# Reading the interface of a minibinder against Vsr endonuclease

The target is very short patch repair (Vsr) endonuclease from Pseudomonadota, an enzyme that nicks DNA at T:G mismatches. The site combines a cluster of aromatic side chains with helices and loops rich in arginine and lysine.

Target sequence: MGMNRSENMRRIRSKNTAPEMAVRRLAHGLGYRYRLHRKDIPGKPDLVFPGRRKVIFIHGCFWHQHPGCREGRPPKSNAAYWLPKLERNIERDKAALAQLAAARWEVLVIWECETKNHEATRQALLDFLGPPHLAGKGQ

The 93-residue minibinder meets this site with two helices.

Starting design: NVKEELEITEFELEIVYFLLRVTRKIFMKIYRIVVDLEELEDDPKVSKKTKKEIKKIIKILQPILKILMPMIFALEDEEDELDEEEEELEKEQ

Folding the sequences together gives this model.
Amino acid sequence: MGMNRSENMRRIRSKNTAPEMAVRRLAHGLGYRYRLHRKDIPGKPDLVFPGRRKVIFIHGCFWHQHPGCREGRPPKSNAAYWLPKLERNIERDKAALAQLAAARWEVLVIWECETKNHEATRQALLDFLGPPHLAGKGQ
Amino acid sequence: NVKEELEITEFELEIVYFLLRVTRKIFMKIYRIVVDLEELEDDPKVSKKTKKEIKKIIKILQPILKILMPMIFALEDEEDELDEEEEELEKEQ
Repeated sequence: MGMNRSENMRRIRSKNTAPEMAVRRLAHGLGYRYRLHRKDIPGKPDLVFPGRRKVIFIHGCFWHQHPGCREGRPPKSNAAYWLPKLERNIERDKAALAQLAAARWEVLVIWECETKNHEATRQALLDFLGPPHLAGKGQ
Repeated sequence: NVKEELEITEFELEIVYFLLRVTRKIFMKIYRIVVDLEELEDDPKVSKKTKKEIKKIIKILQPILKILMPMIFALEDEEDELDEEEEELEKEQ
């Protein structure tokens, strides 16, 4: 019983998908400190950097309709069935981005297909987040 | 009491997260197979006999996608409802 309820629920909410884990490992290895899945933030971002006021979404290409991506195309058959349901996710994404911008959060979206390129993902993290915390903090 | 209700809600969230993870994984695997088969169905190097078999496989797989997708969205809606319930219960403590 050493873990509090809020911390346990945050661990349960983590999807632990391979793309999510890849981004988390890169951010951790670079020295960034982050929080997982804060439900009180619009859109429930995958990574939250409260001190930097920045969030990262890791989007499945099909579910969030990555433009120009082969993985984002619905099956040819039954397009009339798929497209309206996927539009729901697109509208929720738009609303979350608008709410985050109004609250002065900076947002990075990393698509699932992009996470396979670790060097590009690493560079995107550095460009978005800025310098990591310095190691000069004492023990 | 509120503590017991919170524990029940959190247990239900745990189940919903697990089901979402499983059903999304299954959906994406079948979806990728269907997309690959549709590309082969359009390939002029593939014989008419083989294209006929590809169509049979797609007919088997497509109904599974049609079943899984509304299940995933229903689970997402349940997740949202449970998150809201959890927030309200936490305020009552």

All structures and outcomes here come from computation, and none has been checked in the lab. Each mutant is compared with the parent, meaning the best design so far, and its replacements carry forward only if it becomes the new parent.

## 1. E10→Q and Y17→N

Q: In binder helix 1, E10 touches target M9 and forms a salt bridge with R5, while Y17 rests on target I12 and hydrogen-bonds to R13. Would E10→Q with Y17→N disrupt binding?

A: No, predicted binding looks undisturbed, and the parent stays. Q10 has no steady contact, and N17 still touches target R13. The lost polar bonds appear dispensable here.

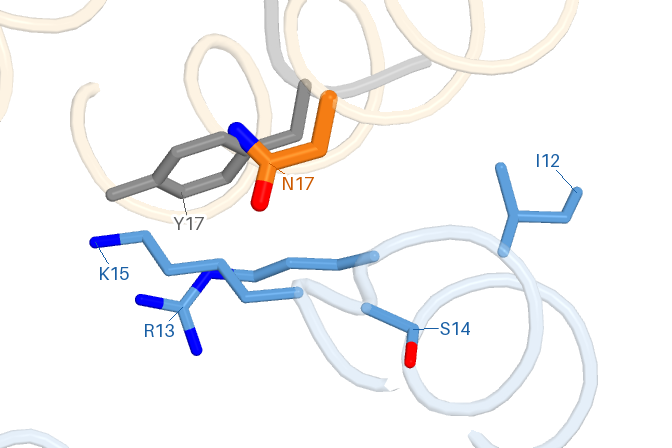
Y17→N near target I12 and R13, with the old side chain gray, the new one orange and target residues blue. These views use one predicted model apiece and draw its polar contacts as dashes; the discussion ignores those that don't recur across predictions.

## 2. M69→Y and F73→K

Q: In binder helix 2, M69 nestles among target F62, W63, Y81, W82 and L86, and F73 touches target W63 and K85. Are M69→Y and F73→K likely to harm binding?

A: No, the pair is predicted to be neutral. Y69 touches target W63, W82 and K85, and both new residues hydrogen-bond to target N89, perhaps offsetting lost packing.

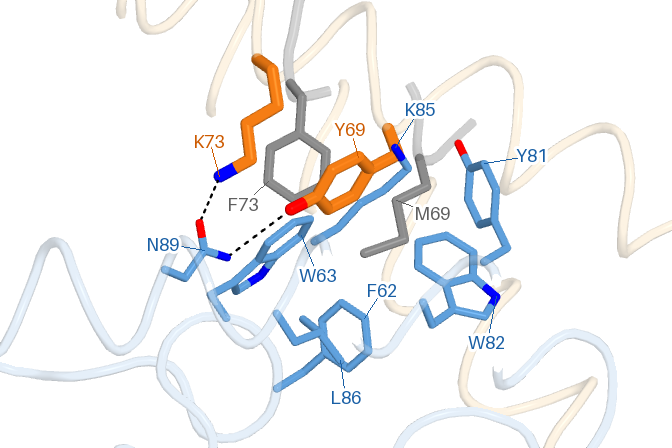
M69→Y and F73→K beside target W63, W82, K85 and N89.

## 3. E76→N

Q: Binder E76, in helix 2, has no steady partner on the target. Is E76→N a neutral change for binding?

A: Yes, it is modelled as neutral. N76 finds no partner either, so there was probably little to lose.

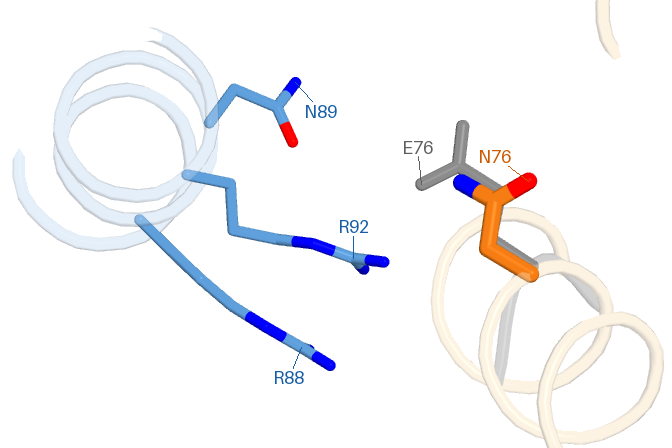
E76→N near target R88, N89 and R92.

## 4. E10→Q and K66→I

Q: Binder E10 contacts target R5 and M9, and K66, in helix 2, hydrogen-bonds through its backbone to target Y81. How does a mutant with E10→Q and K66→I compare with the parent in affinity?

A: It is predicted to outperform it by far, and becomes the new parent. Q10 hydrogen-bonds to target R5 and still touches M9. I66 keeps the backbone bond and adds packing against target Y81 and W82. A branched hydrocarbon plausibly suits those rings better than lysine, though neither replacement is tested alone.

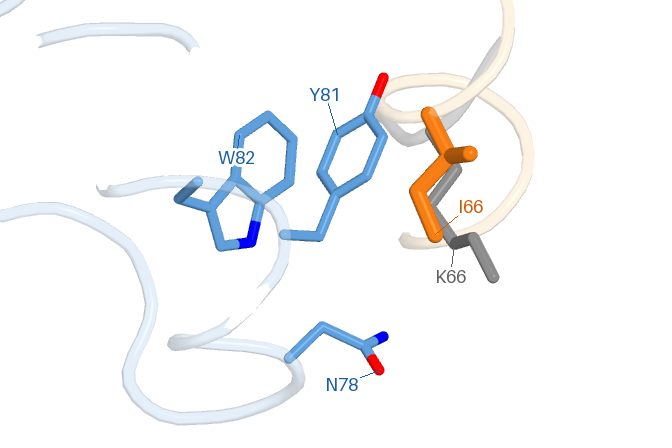
K66→I beside target N78, Y81 and W82.

## 5. Y31→D and E90→W

Q: Binder Y31, in helix 1, lies against target F62 and P75 and hydrogen-bonds to the backbone of E71 and R73. Binder E90, in helix 2, pairs with target K39. Do Y31→D and E90→W strengthen, weaken or preserve binding?

A: They weaken it greatly, by this prediction. No reliable bound arrangement emerges, so new contacts cannot be read. Aspartate lacks tyrosine's ring and reach, and tryptophan cannot form a salt bridge; either loss could matter.

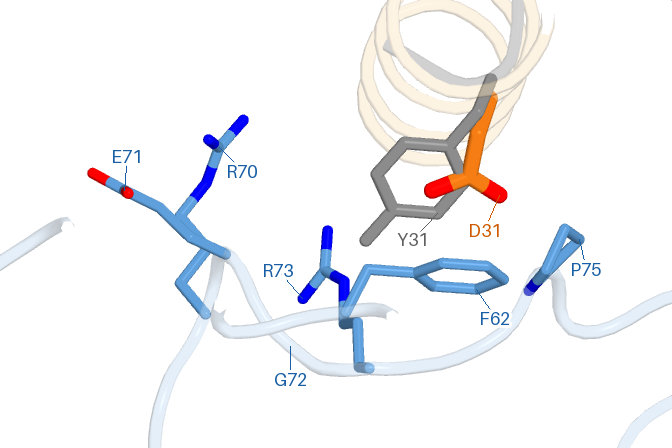
Y31→D laid onto the parent's pose, near target F62, E71, R73 and P75.

## 6. Y17→W and E39→N

Q: Binder Y17 contacts target I12 and R13, while E39, further along helix 1, forms salt bridges with target R70 and R73. Is a mutant with Y17→W and E39→N expected to keep, gain or lose binding?

A: It is expected to lose some. W17 shifts to target R11, S14 and K15, nearby binder residues let go of target M9 and I12, and N39 has no lasting contact. The bulkier ring, the missing charge or both may be responsible.

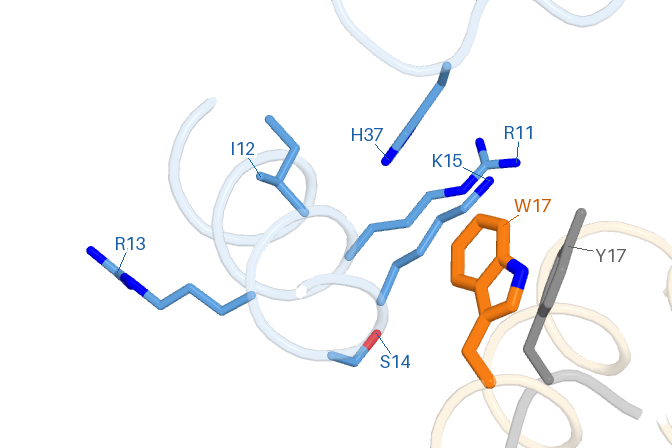
Y17→W among target R11, I12, R13, S14 and K15.

## 7. I72→P

Q: Binder I72, in helix 2, leans on target W63. Would I72→P disrupt binding?

A: Yes, predicted binding is severely disrupted, and the binder cannot be placed with confidence. Proline lacks the backbone NH that a helix needs, so it probably distorts the segment facing the target's aromatic cluster.

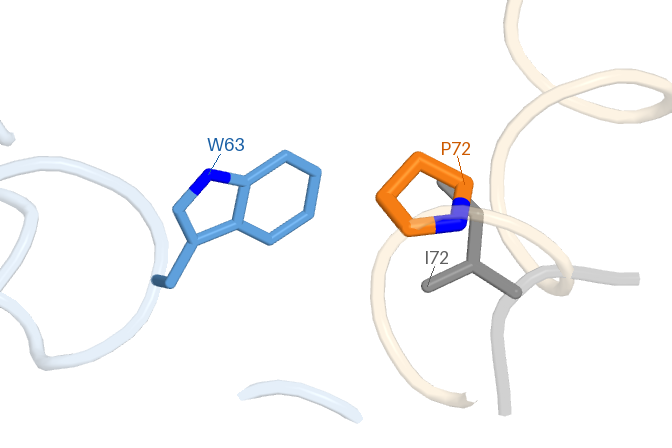
I72→P beside target W63.

## 8. I66→M

Q: Binder I66 sits against target Y81 and W82. Is I66→M likely to harm binding?

A: No, the prediction is neutral. M66 reaches both rings and keeps the backbone bond to target Y81, suggesting that hydrophobic character matters more here than exact shape.

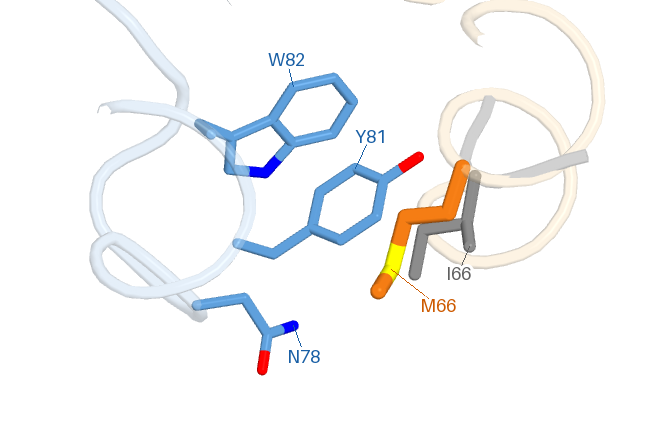
I66→M beside target N78, Y81 and W82.

## 9. Q10→E and F27→L

Q: Binder Q10 contacts target R5 and M9, and F27, also in helix 1, fits against target F62, W63 and W82. Is Q10→E with F27→L neutral for binding?

A: No, it is predicted to be highly detrimental. E10 touches only target M9, and L27 only target W63. Leucine may be too small to span three rings, but the reversal at position 10 could share the blame.

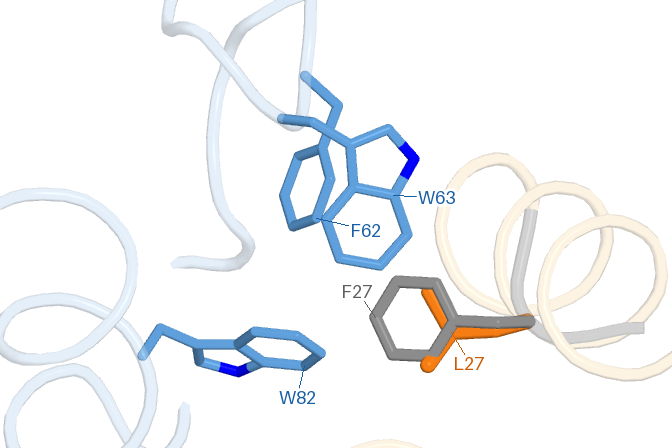
F27→L facing target F62, W63 and W82.

## 10. Y17→N and M69→F

Q: Binder Y17 contacts target I12 and R13, and M69 touches target F62, W82, K85 and L86. How does a mutant with Y17→N and M69→F compare with the parent in affinity?

A: Its predicted affinity matches the parent's closely. N17 only grazes its neighbours, while F69 keeps methionine's partners and adds target W63 and Y81. Both changes may be harmless, or a gain may cancel a loss.

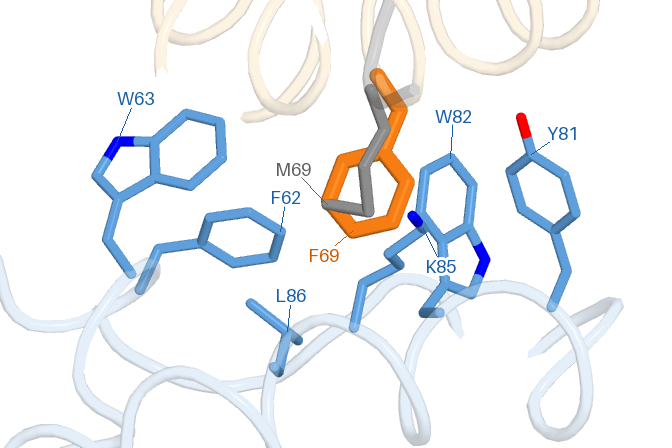
M69→F among target F62, W63, Y81, W82, K85 and L86.

## 11. Y17→E

Q: Binder Y17 covers target I12 and hydrogen-bonds to R13. Does Y17→E strengthen, weaken or preserve binding?

A: It weakens it, by the computed estimate. E17 gains a salt bridge with target R13, but binder L13 loses target M9, and binder E14 loses target I12. Since mutants carrying asparagine hold up, this disturbed packing is a likelier cause than loss of the ring alone.

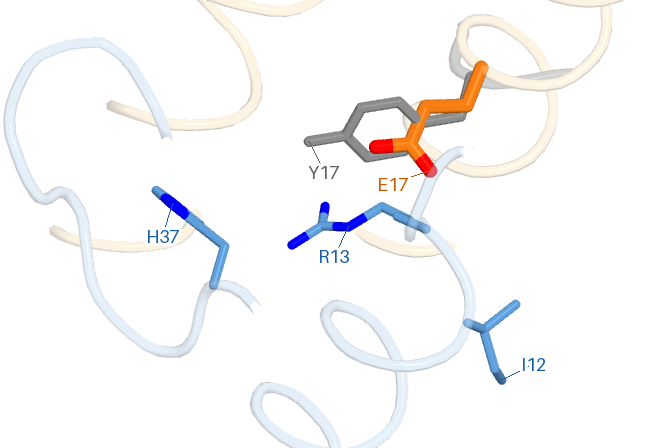
Y17→E near target I12, R13 and H37.

## 12. E86→D

Q: Binder E86, in helix 2, forms salt bridges with target R13 and K39. Is E86→D expected to keep, gain or lose binding?

A: A loss is expected. D86 keeps both bridges and adds one to target R5, while binder D83 loses packing against target K39 and K44. The shorter side chain may shift the helix, but the contacts do not clearly explain the result.

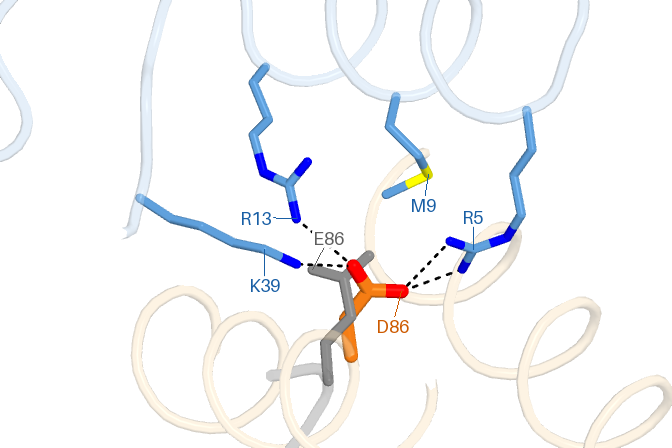
E86→D near target R5, R13 and K39.

## 13. V35→I

Q: Binder V35, in helix 1, just brushes target R73. Would V35→I disrupt binding?

A: No, it enhances predicted binding, and this mutant becomes the parent. I35 rests against target R70, E71 and R73, and binder E38 gains a salt bridge with target R73. Charged side chains have hydrocarbon stems, and one extra carbon probably lets isoleucine reach them.

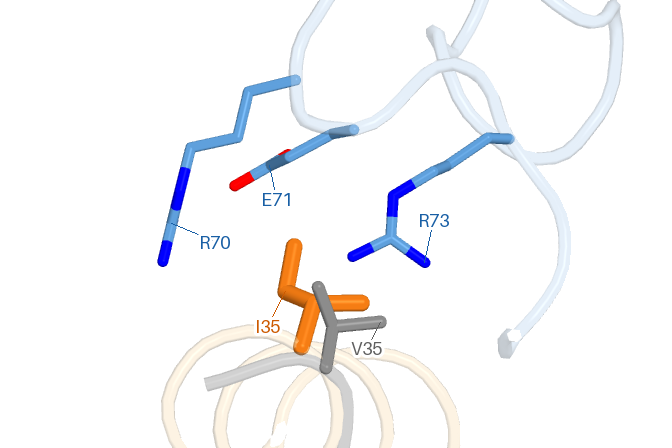
V35→I beside target R70, E71 and R73.

## 14. Y31→K and I35→R

Q: Binder Y31 touches target F62, E71 and P75 and hydrogen-bonds to the loop's backbone, while I35 touches target R70, E71 and R73. Are Y31→K and I35→R likely to harm binding?

A: Yes, they are predicted to be harmful. K31 keeps the hydrogen bonds but packs only against target F62. R35 pairs with target E71 yet sits close to the positive R70. Reduced packing and charge repulsion may both contribute.

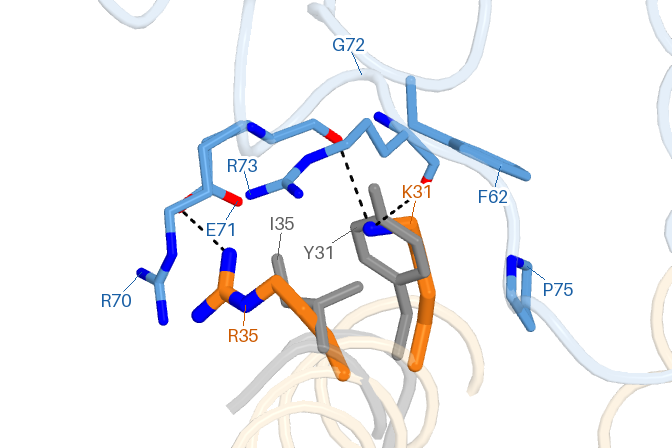
Y31→K and I35→R near target F62, R70, E71, R73 and P75.

## 15. R21→A and Q62→L

Q: Binder R21, in helix 1, hydrogen-bonds to the target backbone at I12, S14 and K15, and Q62, in helix 2, bonds to target S77. Is R21→A with Q62→L neutral for binding?

A: Yes, as modelled. A21 makes no stable contact, and L62 settles against target P75. The lost bonds may be worth little because water can replace them, or the new packing may compensate.

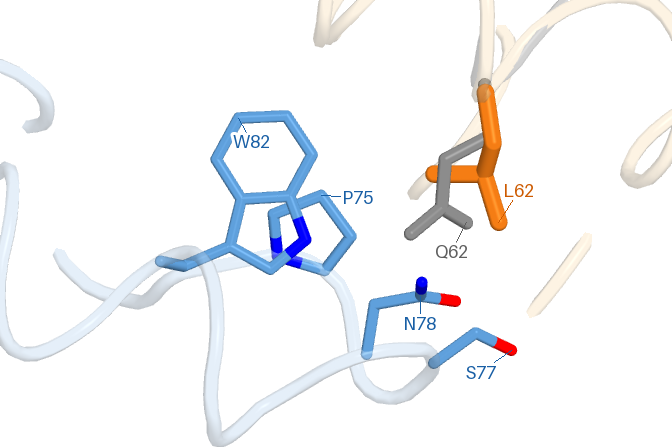
Q62→L near target P75, S77, N78 and W82.

## 16. E14→F and R24→M

Q: In binder helix 1, E14 rests on target I12 and R24 skims target W63. How does a mutant with E14→F and R24→M compare with the parent in affinity?

A: It is predicted to fall short. M24 packs against target W63, but F14 finds no steady partner. Binder L13 also loses target M9, and binder Y17 its hydrogen bond to target R13, so this stretch may sit less snugly.

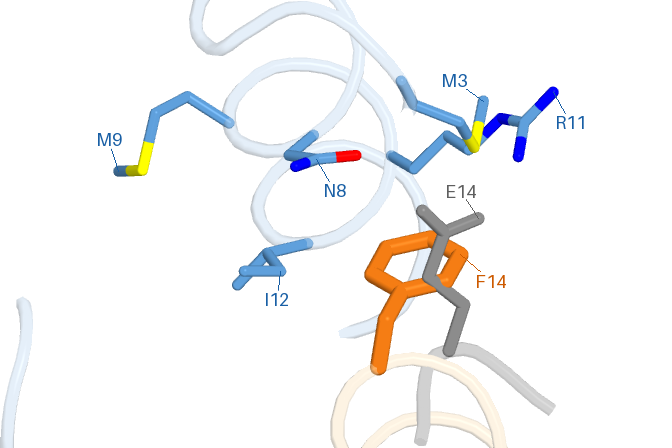
E14→F near target N8, M9, R11 and I12.

## 17. I66→M and D83→Q

Q: Binder I66 touches target Y81 and W82, while D83, also in helix 2, forms salt bridges with target R13 and K44 and touches K39. Do I66→M and D83→Q strengthen, weaken or preserve binding?

A: They preserve it, by this prediction. M66 contacts both rings plus target N78, and Q83 hydrogen-bonds to target K44. The charge at binder position 83 appears dispensable in this pairing.

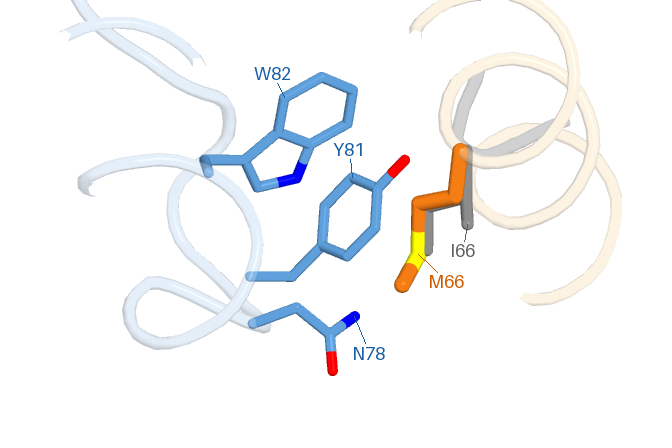
I66→M next to target N78, Y81 and W82.

## What this target wants

The best design is mutant 13, which carries E10→Q, V35→I and K66→I. It is predicted to bind far better than the starting design, with a confidently modelled interface.

Final design: NVKEELEITQFELEIVYFLLRVTRKIFMKIYRIVIDLEELEDDPKVSKKTKKEIKKIIKILQPILIILMPMIFALEDEEDELDEEEEELEKEQ

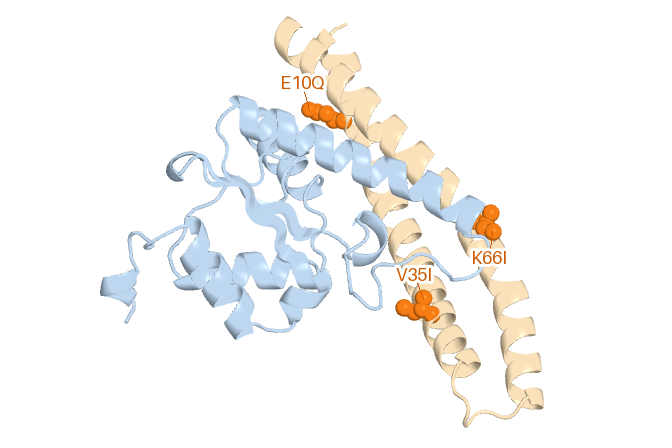
The final complex, with the target pale blue, the binder pale orange and side chains that differ from the start as orange spheres.

The predictions favor hydrophobic cover over target F62, W63, Y81 and W82, supplied by binder F27, M28, L65, I66, M69 and I72. Binder position 66 accepts isoleucine or methionine, and position 69 tolerates aromatic rings in the pairs tried. Against the target loop from R70 to P75, they favor tyrosine at binder position 31, offering both packing and hydrogen bonds, and isoleucine at 35.

Around this core, acidic binder residues such as D36, E38, E39, D80 and E86 meet the target's positive charges. Fit seems to count for more than extra salt bridges: glutamate is preferred to aspartate at binder position 86, and tyrosine to glutamate at 17.

The predictions argue against proline at binder position 72 and against changes that loosen helix 1 from target M9 and I12. With less certainty, because the evidence comes from paired replacements, they also disfavor removing the rings of binder F27 and Y31 or placing arginine at 35.